The starting design is a nanobody modelled against a ferrous iron transporter FeoA-like domain-containing protein from Erysipelotrichales. None of the binders described here has been made or assayed, so structures and outcomes alike are computed.

Target sequence: MKLVDGLEDKEYIIKTIDTDDEEMKSFLFTLGCYEGEPITIISRLKGGCVVSIKDSRYNIDNALASIINV

Starting nanobody: QVQLQESGGGLVQAGDSLRLSCAASGRSIDDYLMGWFRQAPGKEREFVAASAGGTHYADSVKGRFTISRNNAKNTVYLQMNSLKPEDTAVYYCVALRLGGDDDSDSVGGKLYWGQGTQVTVSS

Predicted starting complex, target first:
């Protein structure tokens, strides 16, 4: 399923990231956003969600959350 | 969409310092993961540094380079200390949208790149 459709306060495991841009994957890797890493939706917002990755919080938009498969 | 323009590159000697700047326009950098990549001649682009919830660095530059941002000036900086000849590359400012609205000029999972600025470190 796509992270954009996920539930608040549920931990997911990242399966794949739907992009062919290797630099983008490398960039996301620096945040801990890569296959096998836990990601938790902290709250849903208008147009996006706040997620937790490796104890850091990020406000990501629906477009980015739509390319993260969990 | 955000537009990025780097500046501050040049020719320096090994051991010198340089500060690169990346001026953003079109959008506030508050909603972006900002970072730097570099590309040496004949090599692939490689990650250098990122600024989001914290700072992140490639191992080859950790302790020597510092990324910072000034959101009031909509500008990101890369302070490069103790430069080495292997740091010679074109340095690119990059942005990835993390938050904000879902407007028509936003495409999921897209990196925005600047034009690049050349850094040459002679031995």
């Amino acid at each position: 399923m796509k992270l954009v459709d996920g539930l608040e306060d549920k931990e997911y495991i990242i399966k794949t990231i739907d992009t062919d841009d290797e630099e983008m994957k490398s960039f996301l890797f620096t945040l801990g956003c890569y296959e096998g890493e836990p990601i938790t939706i902290i709250s849903r917002l208008k147009g996006g969600c706040v997620v937790s990755i490796k104890d850091s919080r990020y406000n990501i938009d629906n477009a980015l959350a739509s390319i993260i498969n969990v | 969409q955000v537009q990025l323009q780097e500046s501050g590159g040049g020719l320096v000697q090994a051991g010198d310092s340089l500060r690169l700047s990346c001026a953003a326009s079109g959008r506030s950098i508050d909603d972006y993961l900002m970072g730097w990549f570099r590309q040496a001649p004949g090599k692939e682009r490689e990650f250098v540094a990122a600024s989001a919830g914290g700072t992140h660095y490639a191992d080859s530059v950790k302790g020597r380079f510092t990324i910072s941002r000034n959101n009031a000036k909509n500008t990101v900086y890369l302070q490069m200390n103790s430069l080495k000849p292997e740091d010679t590359a074109v340095y690119y400012c990059v942005a990835l949208r993390l938050g904000g609205d879902d407007d028509s000029d936003s495409v999921g999972g897209k990196l925005y790149w600047g034009q690049g600025t050349q850094v040459t470190v002679s031995s």

Numbering is sequential along each chain, with no antibody scheme applied. The nanobody sits against a target helix that presents Phe27, surrounding that ring with Leu33 of CDR1, Ala50 of CDR2, Val94, Leu96 and Leu111 of CDR3, and framework residues Phe37 and Phe47. Beside the helix, the backbones of binder Leu98 and Gly99 hydrogen-bond to those of Asp61 and Asn59 in a target strand. Each mutant is compared with the reference, the best design up to that point.

The L33Y+L111I mutant is predicted to be a far worse binder than the starting design. In the reference, Leu33 rests on the target's Phe27 and Leu31, while Leu111 covers its Glu23, Met24 and Phe27. The mutant cannot be placed reliably. A larger ring and a branch nearer the backbone could each disturb the fit around Phe27.

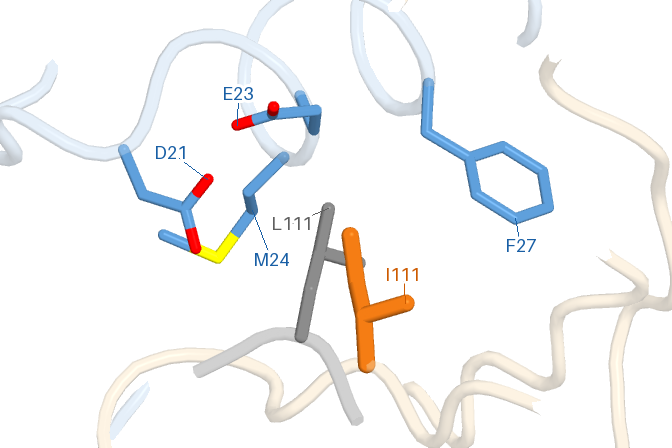
L111I beside target Asp21, Glu23, Met24 and Phe27, with the old side chain gray, the new one orange and target residues blue. Dashes in these pictures mark polar contacts in a single prediction; the text goes by what most predictions agree on, which may be fewer bonds.

The expectation for L96S+R97H+L98F+G109S is that it greatly weakens binding. All four replacements lie in CDR3, and no dependable complex emerges. Serine cannot reproduce the hydrophobic cover that Leu96 gives target Phe27 and Leu28, and phenylalanine adds bulk where the backbone meets target Asp61. Binder Arg97 and Gly109 only graze the target, but none of the four can be singled out.

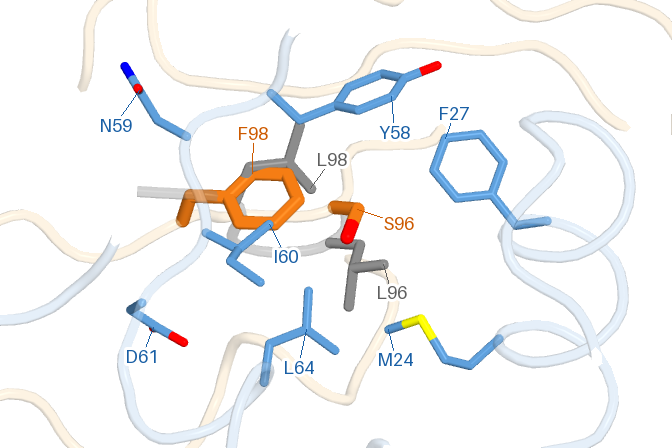
L98F and L96S among target Met24, Phe27, Tyr58, Asp61 and Leu64.

With L33N+G99E, predicted affinity falls. Asparagine puts a polar amide where leucine met the target's nonpolar Phe27 and Leu31. Glutamate adds charge and restricts the backbone where binder Gly99 bonded to target Asn59. Either is a plausible cost, though the mutant's position is too uncertain to show which.

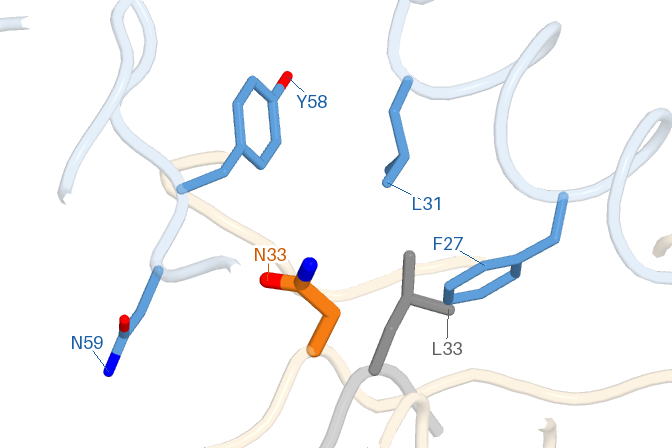
L33N near target Phe27, Leu31, Tyr58 and Asn59.

The A52L+G109D mutant is predicted to bind better and becomes the reference. In CDR2, Leu52 lies against target Tyr58 as alanine did, with more hydrophobic surface to offer. Asp109 makes no lasting contact, whereas glycine brushed the target. Elsewhere, binder Phe37, Ala50 and Leu98 gain packing on target Ser26, Thr30 and Leu31, respectively. The benefit may therefore come from a general settling of the interface.

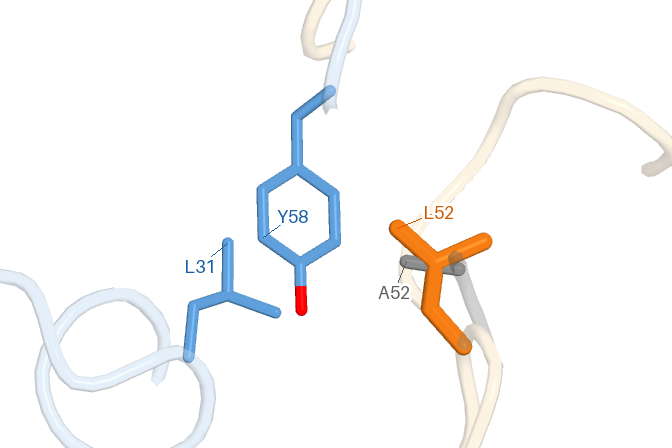
A52L beside target Leu31 and Tyr58.

L98R+K110E is expected to weaken binding severely. Binder Leu98 packs on target Leu31 and Tyr58, and binder Lys110 forms a salt bridge with target Asp61 while leaning on Leu64. The mutant has no trustworthy pose. It probably suffers from placing a charge on a nonpolar patch, from facing Asp61 with another carboxylate, or from both.

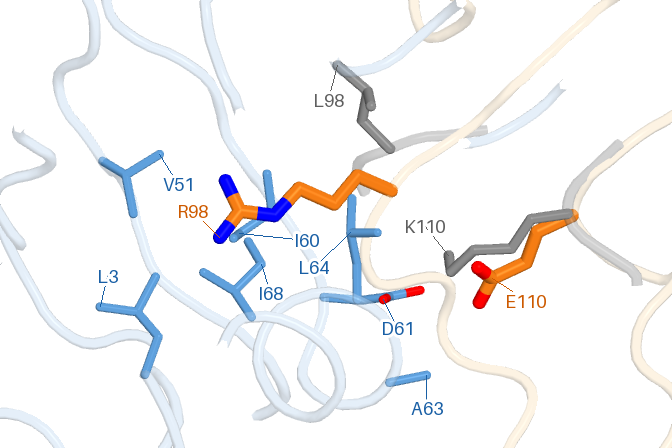
L98R and K110E, laid onto the earlier design's pose, near target Ile60, Asp61, Ala63 and Leu64.

Under L52I+L96I+G99Y+K110Y, computed affinity drops sharply, and the model finds no settled arrangement. The isoleucines reshape side chains that touched target Tyr58 (from position 52) and Met24 and Phe27 (from position 96). One tyrosine replaces the glycine bonded to target Asn59, and the other removes the positive charge that paired with target Asp61.

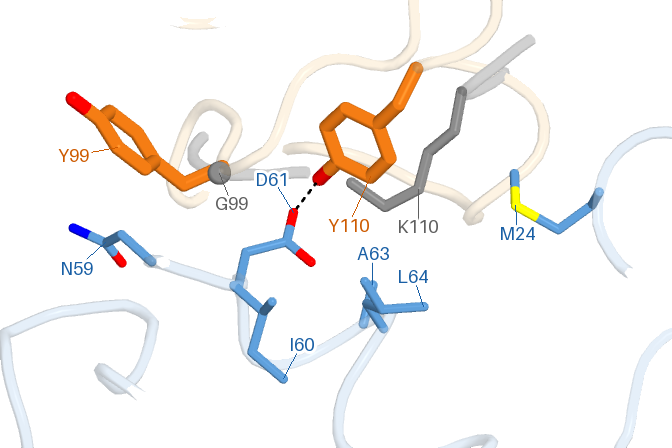
G99Y and K110Y near target Met24, Asn59, Ile60, Asp61 and Leu64.

Against this target, L33S+G100M is predicted to be a much poorer binder than the reference. Serine gives up leucine's packing on target Phe27 and Leu31 and introduces a hydroxyl. Methionine replaces a CDR3 glycine that only skims target Asp61 but may help the loop turn. With no reliable structure, both explanations stay open.

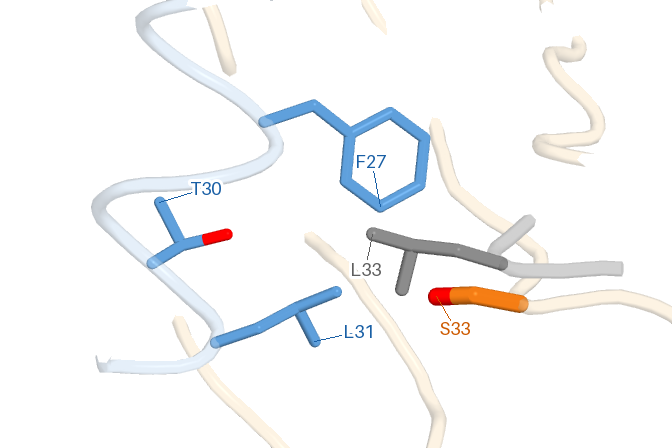
L33S beside target Phe27, Thr30 and Leu31.

The forecast for L33W+L98V is a large loss of binding. Both binder leucines touch target Leu31, and both replacements remain hydrophobic, yet the complex cannot be modelled with confidence. Tryptophan may be too large for the space beside target Phe27, and valine may be too short to reach target Leu31 and Tyr58.

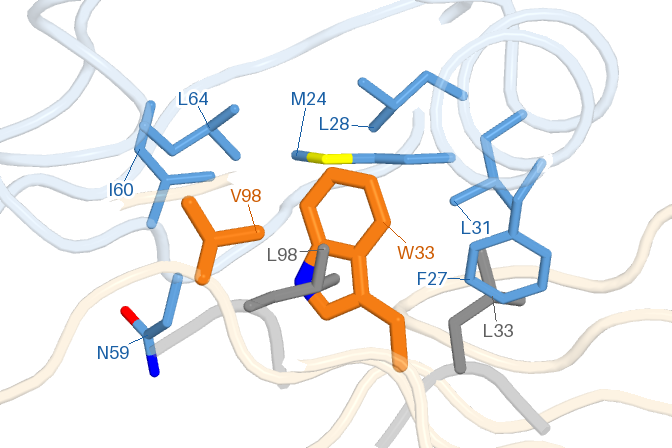
L33W and L98V among target Met24, Phe27, Leu28, Leu31 and Leu64.

With L33G+L52A+V107I+K110R, predicted affinity rises, and this mutant becomes the reference, retaining Asp109. In CDR3, valine at 107 touched target Ala63 and Ile67, and the longer isoleucine also reaches Met24 and Leu64. Arg110 keeps the salt bridge to target Asp61 and packs on Met24 instead of Leu64. Binder Arg97 now forms a second salt bridge to Asp61.

Gly33 hardly touches target Phe27, so leucine's packing there is dispensable in this setting. The restored Ala52 meets target Leu31 as well as Tyr58, and binder His56 gains packing on Leu31 and a hydrogen bond to Tyr58, while framework Phe37 and Phe47 lose contacts with the helix. Smaller residues may let CDR2 settle closer, although the credit belongs to the four replacements together.

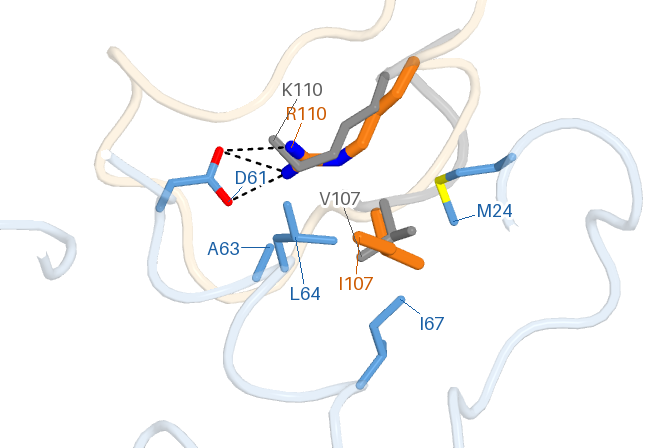
V107I and K110R against target Met24, Asp61, Ala63, Leu64 and Ile67.

The G33P+G53S+L96M+D101E mutant is predicted to bind less well than the reference. Pro33 regains packing on target Phe27 and Leu31, and Ser53 in CDR2 hydrogen-bonds to target Tyr58. However, Met96 misses target Met24, which leucine reached, binder Ala52 loses target Leu31 and Tyr58, and binder His56 moves from Leu31 to Thr30. Position 101 has no stable contact before or after. The new interactions apparently fail to repay those displaced.

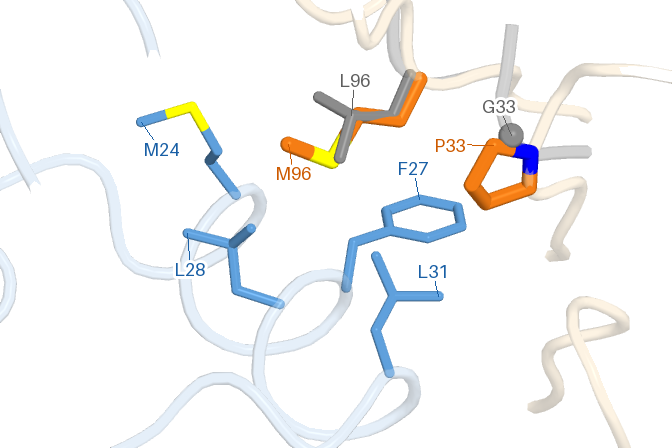
L96M and G33P against target Met24, Phe27, Leu28 and Leu31.

G35N+G99Y+I107N+L111T should, by the prediction, weaken binding greatly. Polar residues replace Ile107, which fills the target's hydrophobic patch around Leu64, and Leu111, which rests on target Glu23. Side chains also appear at two glycines, Gly35 of CDR1 near target Phe27 and Gly99 along the target strand. No credible pose results, leaving lost packing and crowding both as candidates.

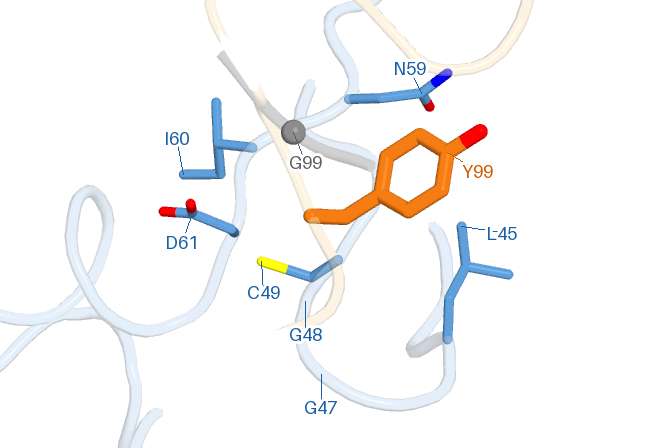
G99Y near target Leu45, Cys49, Asn59, Ile60 and Asp61.

When the binder carries G35L+A52L+G53Q+S106M, its computed affinity falls steeply. It also docks differently. Leu35 packs on the Phe27 that glycine only grazed, but Leu52 leaves the target's Leu31 and Tyr58 for Glu23 and Met24. Gln53 moves from the target strand to hydrogen-bond with Asp21, Glu22 and Glu23, and position 106 remains without steady contact. Leu52 was part of an earlier gain, so its effect probably depends on its neighbors.

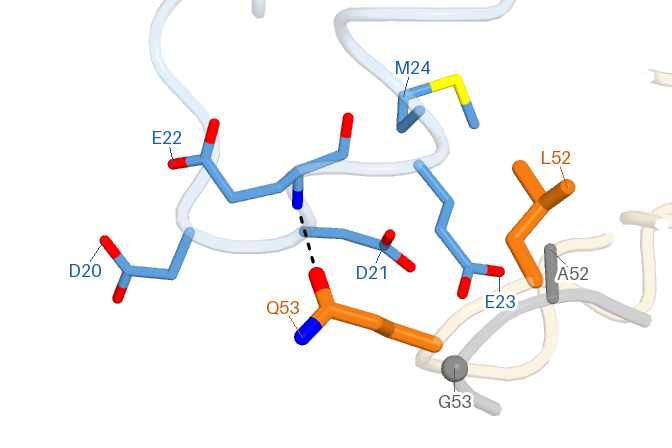
G53Q and A52L, with the old binder laid onto the new pose, near target Asp21, Glu22, Glu23 and Met24.

The L98R+R110Q mutant is predicted to be a far weaker binder, with no well-defined pose. Its net charge is unchanged, but glutamine cannot form Arg110's salt bridge with target Asp61. Arginine at 98 could in principle keep the backbone bond to Asp61, but its side chain need not point toward the carboxylate. Where the charge sits probably matters more than the total.

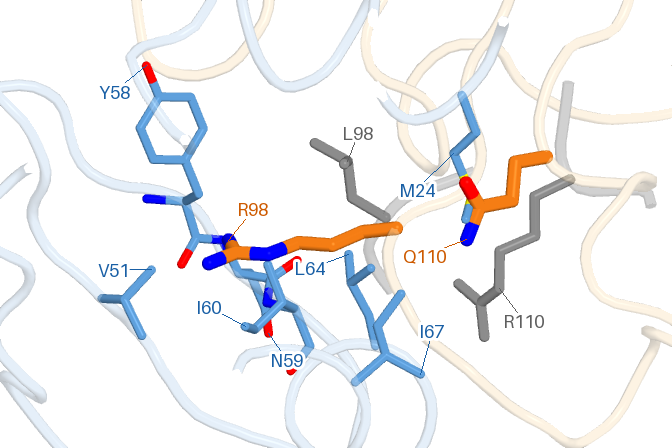
L98R and R110Q, laid onto the earlier design's pose, near target Met24, Tyr58, Asn59, Ile60 and Leu64.

The expectation is that G33Y+I107V weakens binding by a wide margin. Valine shortens the side chain that spans target Met24, Ala63, Leu64 and Ile67, and tyrosine adds a ring where glycine just brushed target Phe27. The mutant's placement is unresolved. Since earlier references accommodated Val107, and both Tyr33 mutants fare badly, tyrosine is the likelier cause.

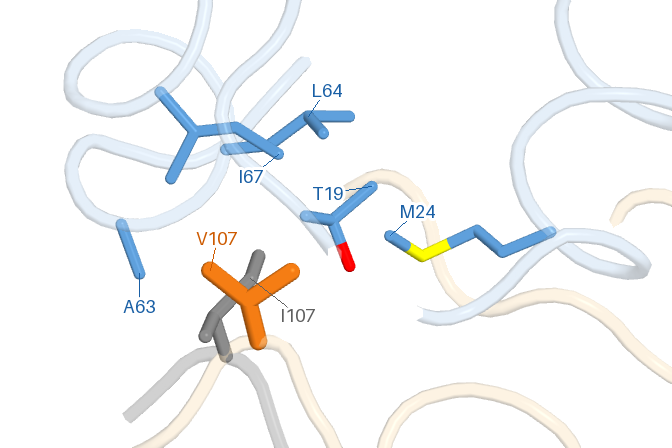
I107V beside target Met24, Ala63, Leu64 and Ile67.

With A50S+G53N+L98Y+I107M, predicted affinity declines steeply. Each new side chain finds partners on the target: Ser50 keeps Phe27 and hydrogen-bonds to Thr30, Asn53 packs on Ser56 and Tyr58, Tyr98 keeps the backbone bond and adds Leu31 and Tyr58, and Met107 covers the same patch as isoleucine. Yet binder Ala52 and His56 both lose target Tyr58, and His56 also leaves Leu31. Displacement of CDR2 may contribute, but the contacts do not explain so large a decline.

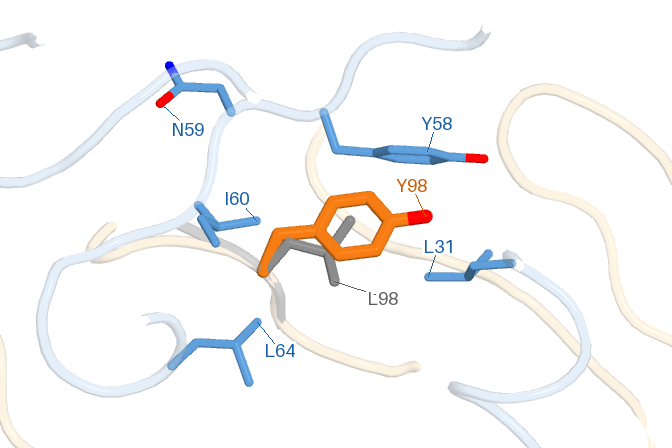
L98Y against target Leu31, Tyr58, Asn59, Ile60 and Leu64.

The Y32F+D101E mutant is predicted to be a better binder and becomes the reference. One replacement removes a hydroxyl in CDR1, and the other lengthens an acidic side chain in CDR3. Neither position touches the target consistently, before or after, so contacts do not account for the gain. An effect on loop shape is possible.

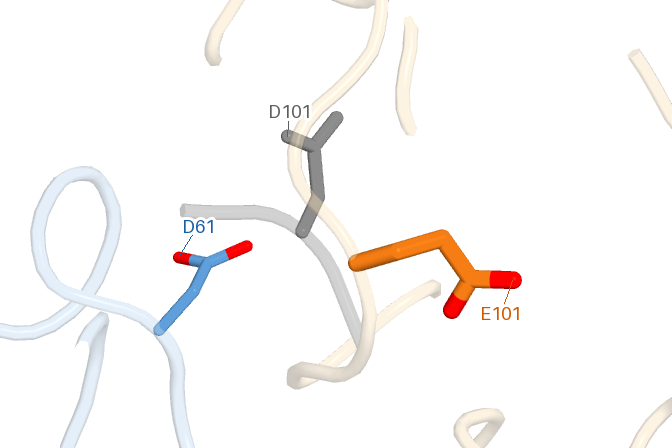
D101E shown with target Asp61.

V94R+G99S is expected to weaken binding. Arg94 keeps valine's contact with target Phe27 and adds a salt bridge to Glu23, while Ser99 packs on target Asn59 and Ile60, which glycine only skimmed. In exchange, binder Ala50 loses Phe27, binder Trp113 loses its packing on Glu23, and binder Gly53 loses a backbone hydrogen bond to target Ser56. The larger residues seem to unseat their neighbors.

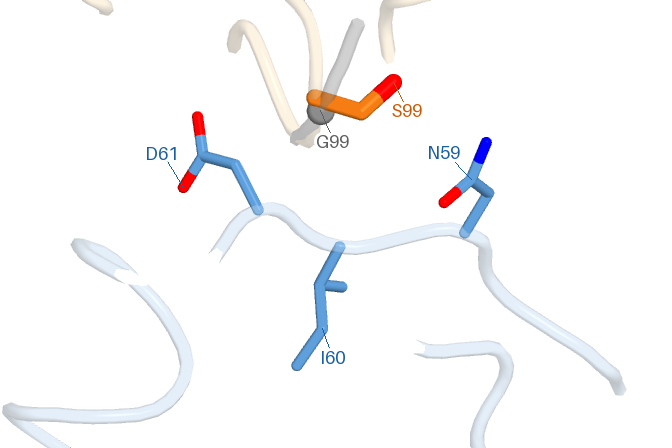
G99S beside target Asn59, Ile60 and Asp61.

The best design overall is thus the Y32F+D101E mutant, which differs from the start by Y32F+L33G+D101E+V107I+G109D+K110R. It is predicted to bind far better than the start, with moderate confidence in its modelled interface.

Final nanobody: QVQLQESGGGLVQAGDSLRLSCAASGRSIDDFGMGWFRQAPGKEREFVAASAGGTHYADSVKGRFTISRNNAKNTVYLQMNSLKPEDTAVYYCVALRLGGEDDSDSIGDRLYWGQGTQVTVSS

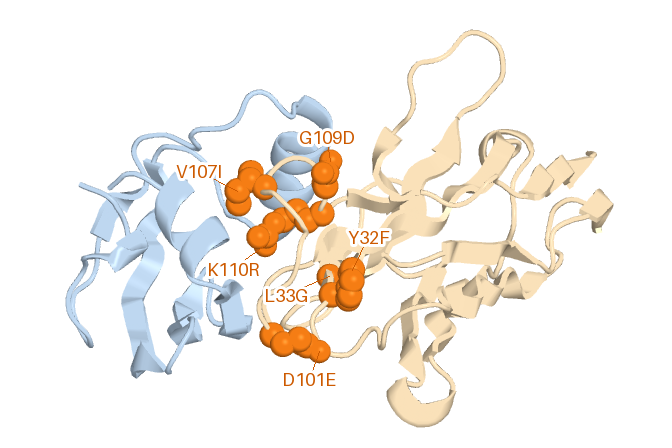
The whole final complex, with the target pale blue, the binder pale orange and side chains that differ from the start as orange spheres.

For this target, the predictions favor compact hydrophobic side chains on the helices: binder Ala50, Val94 and Leu96 around target Phe27, and Ile107 across target Met24, Ala63, Leu64 and Ile67. They favor positive charge at binder positions 97 and 110, facing target Asp61, with Leu98 bonding to its backbone. Target Glu23 is held by binder Arg45, Leu111 and Trp113 through a salt bridge, packing and a hydrogen bond. Small residues at binder positions 33, 52 and 53 accompany the best fit, in which Ala52 and His56 lie against target Leu31 and Tyr58.

The predictions disfavor aromatic or polar side chains at binder position 33, loss of the charge at 110, and every replacement tried for Gly35, Gly53, Leu96, Leu98 and Gly99, although each was tested only in combination. They also caution against adding a contact at the expense of those already holding the helix and strand.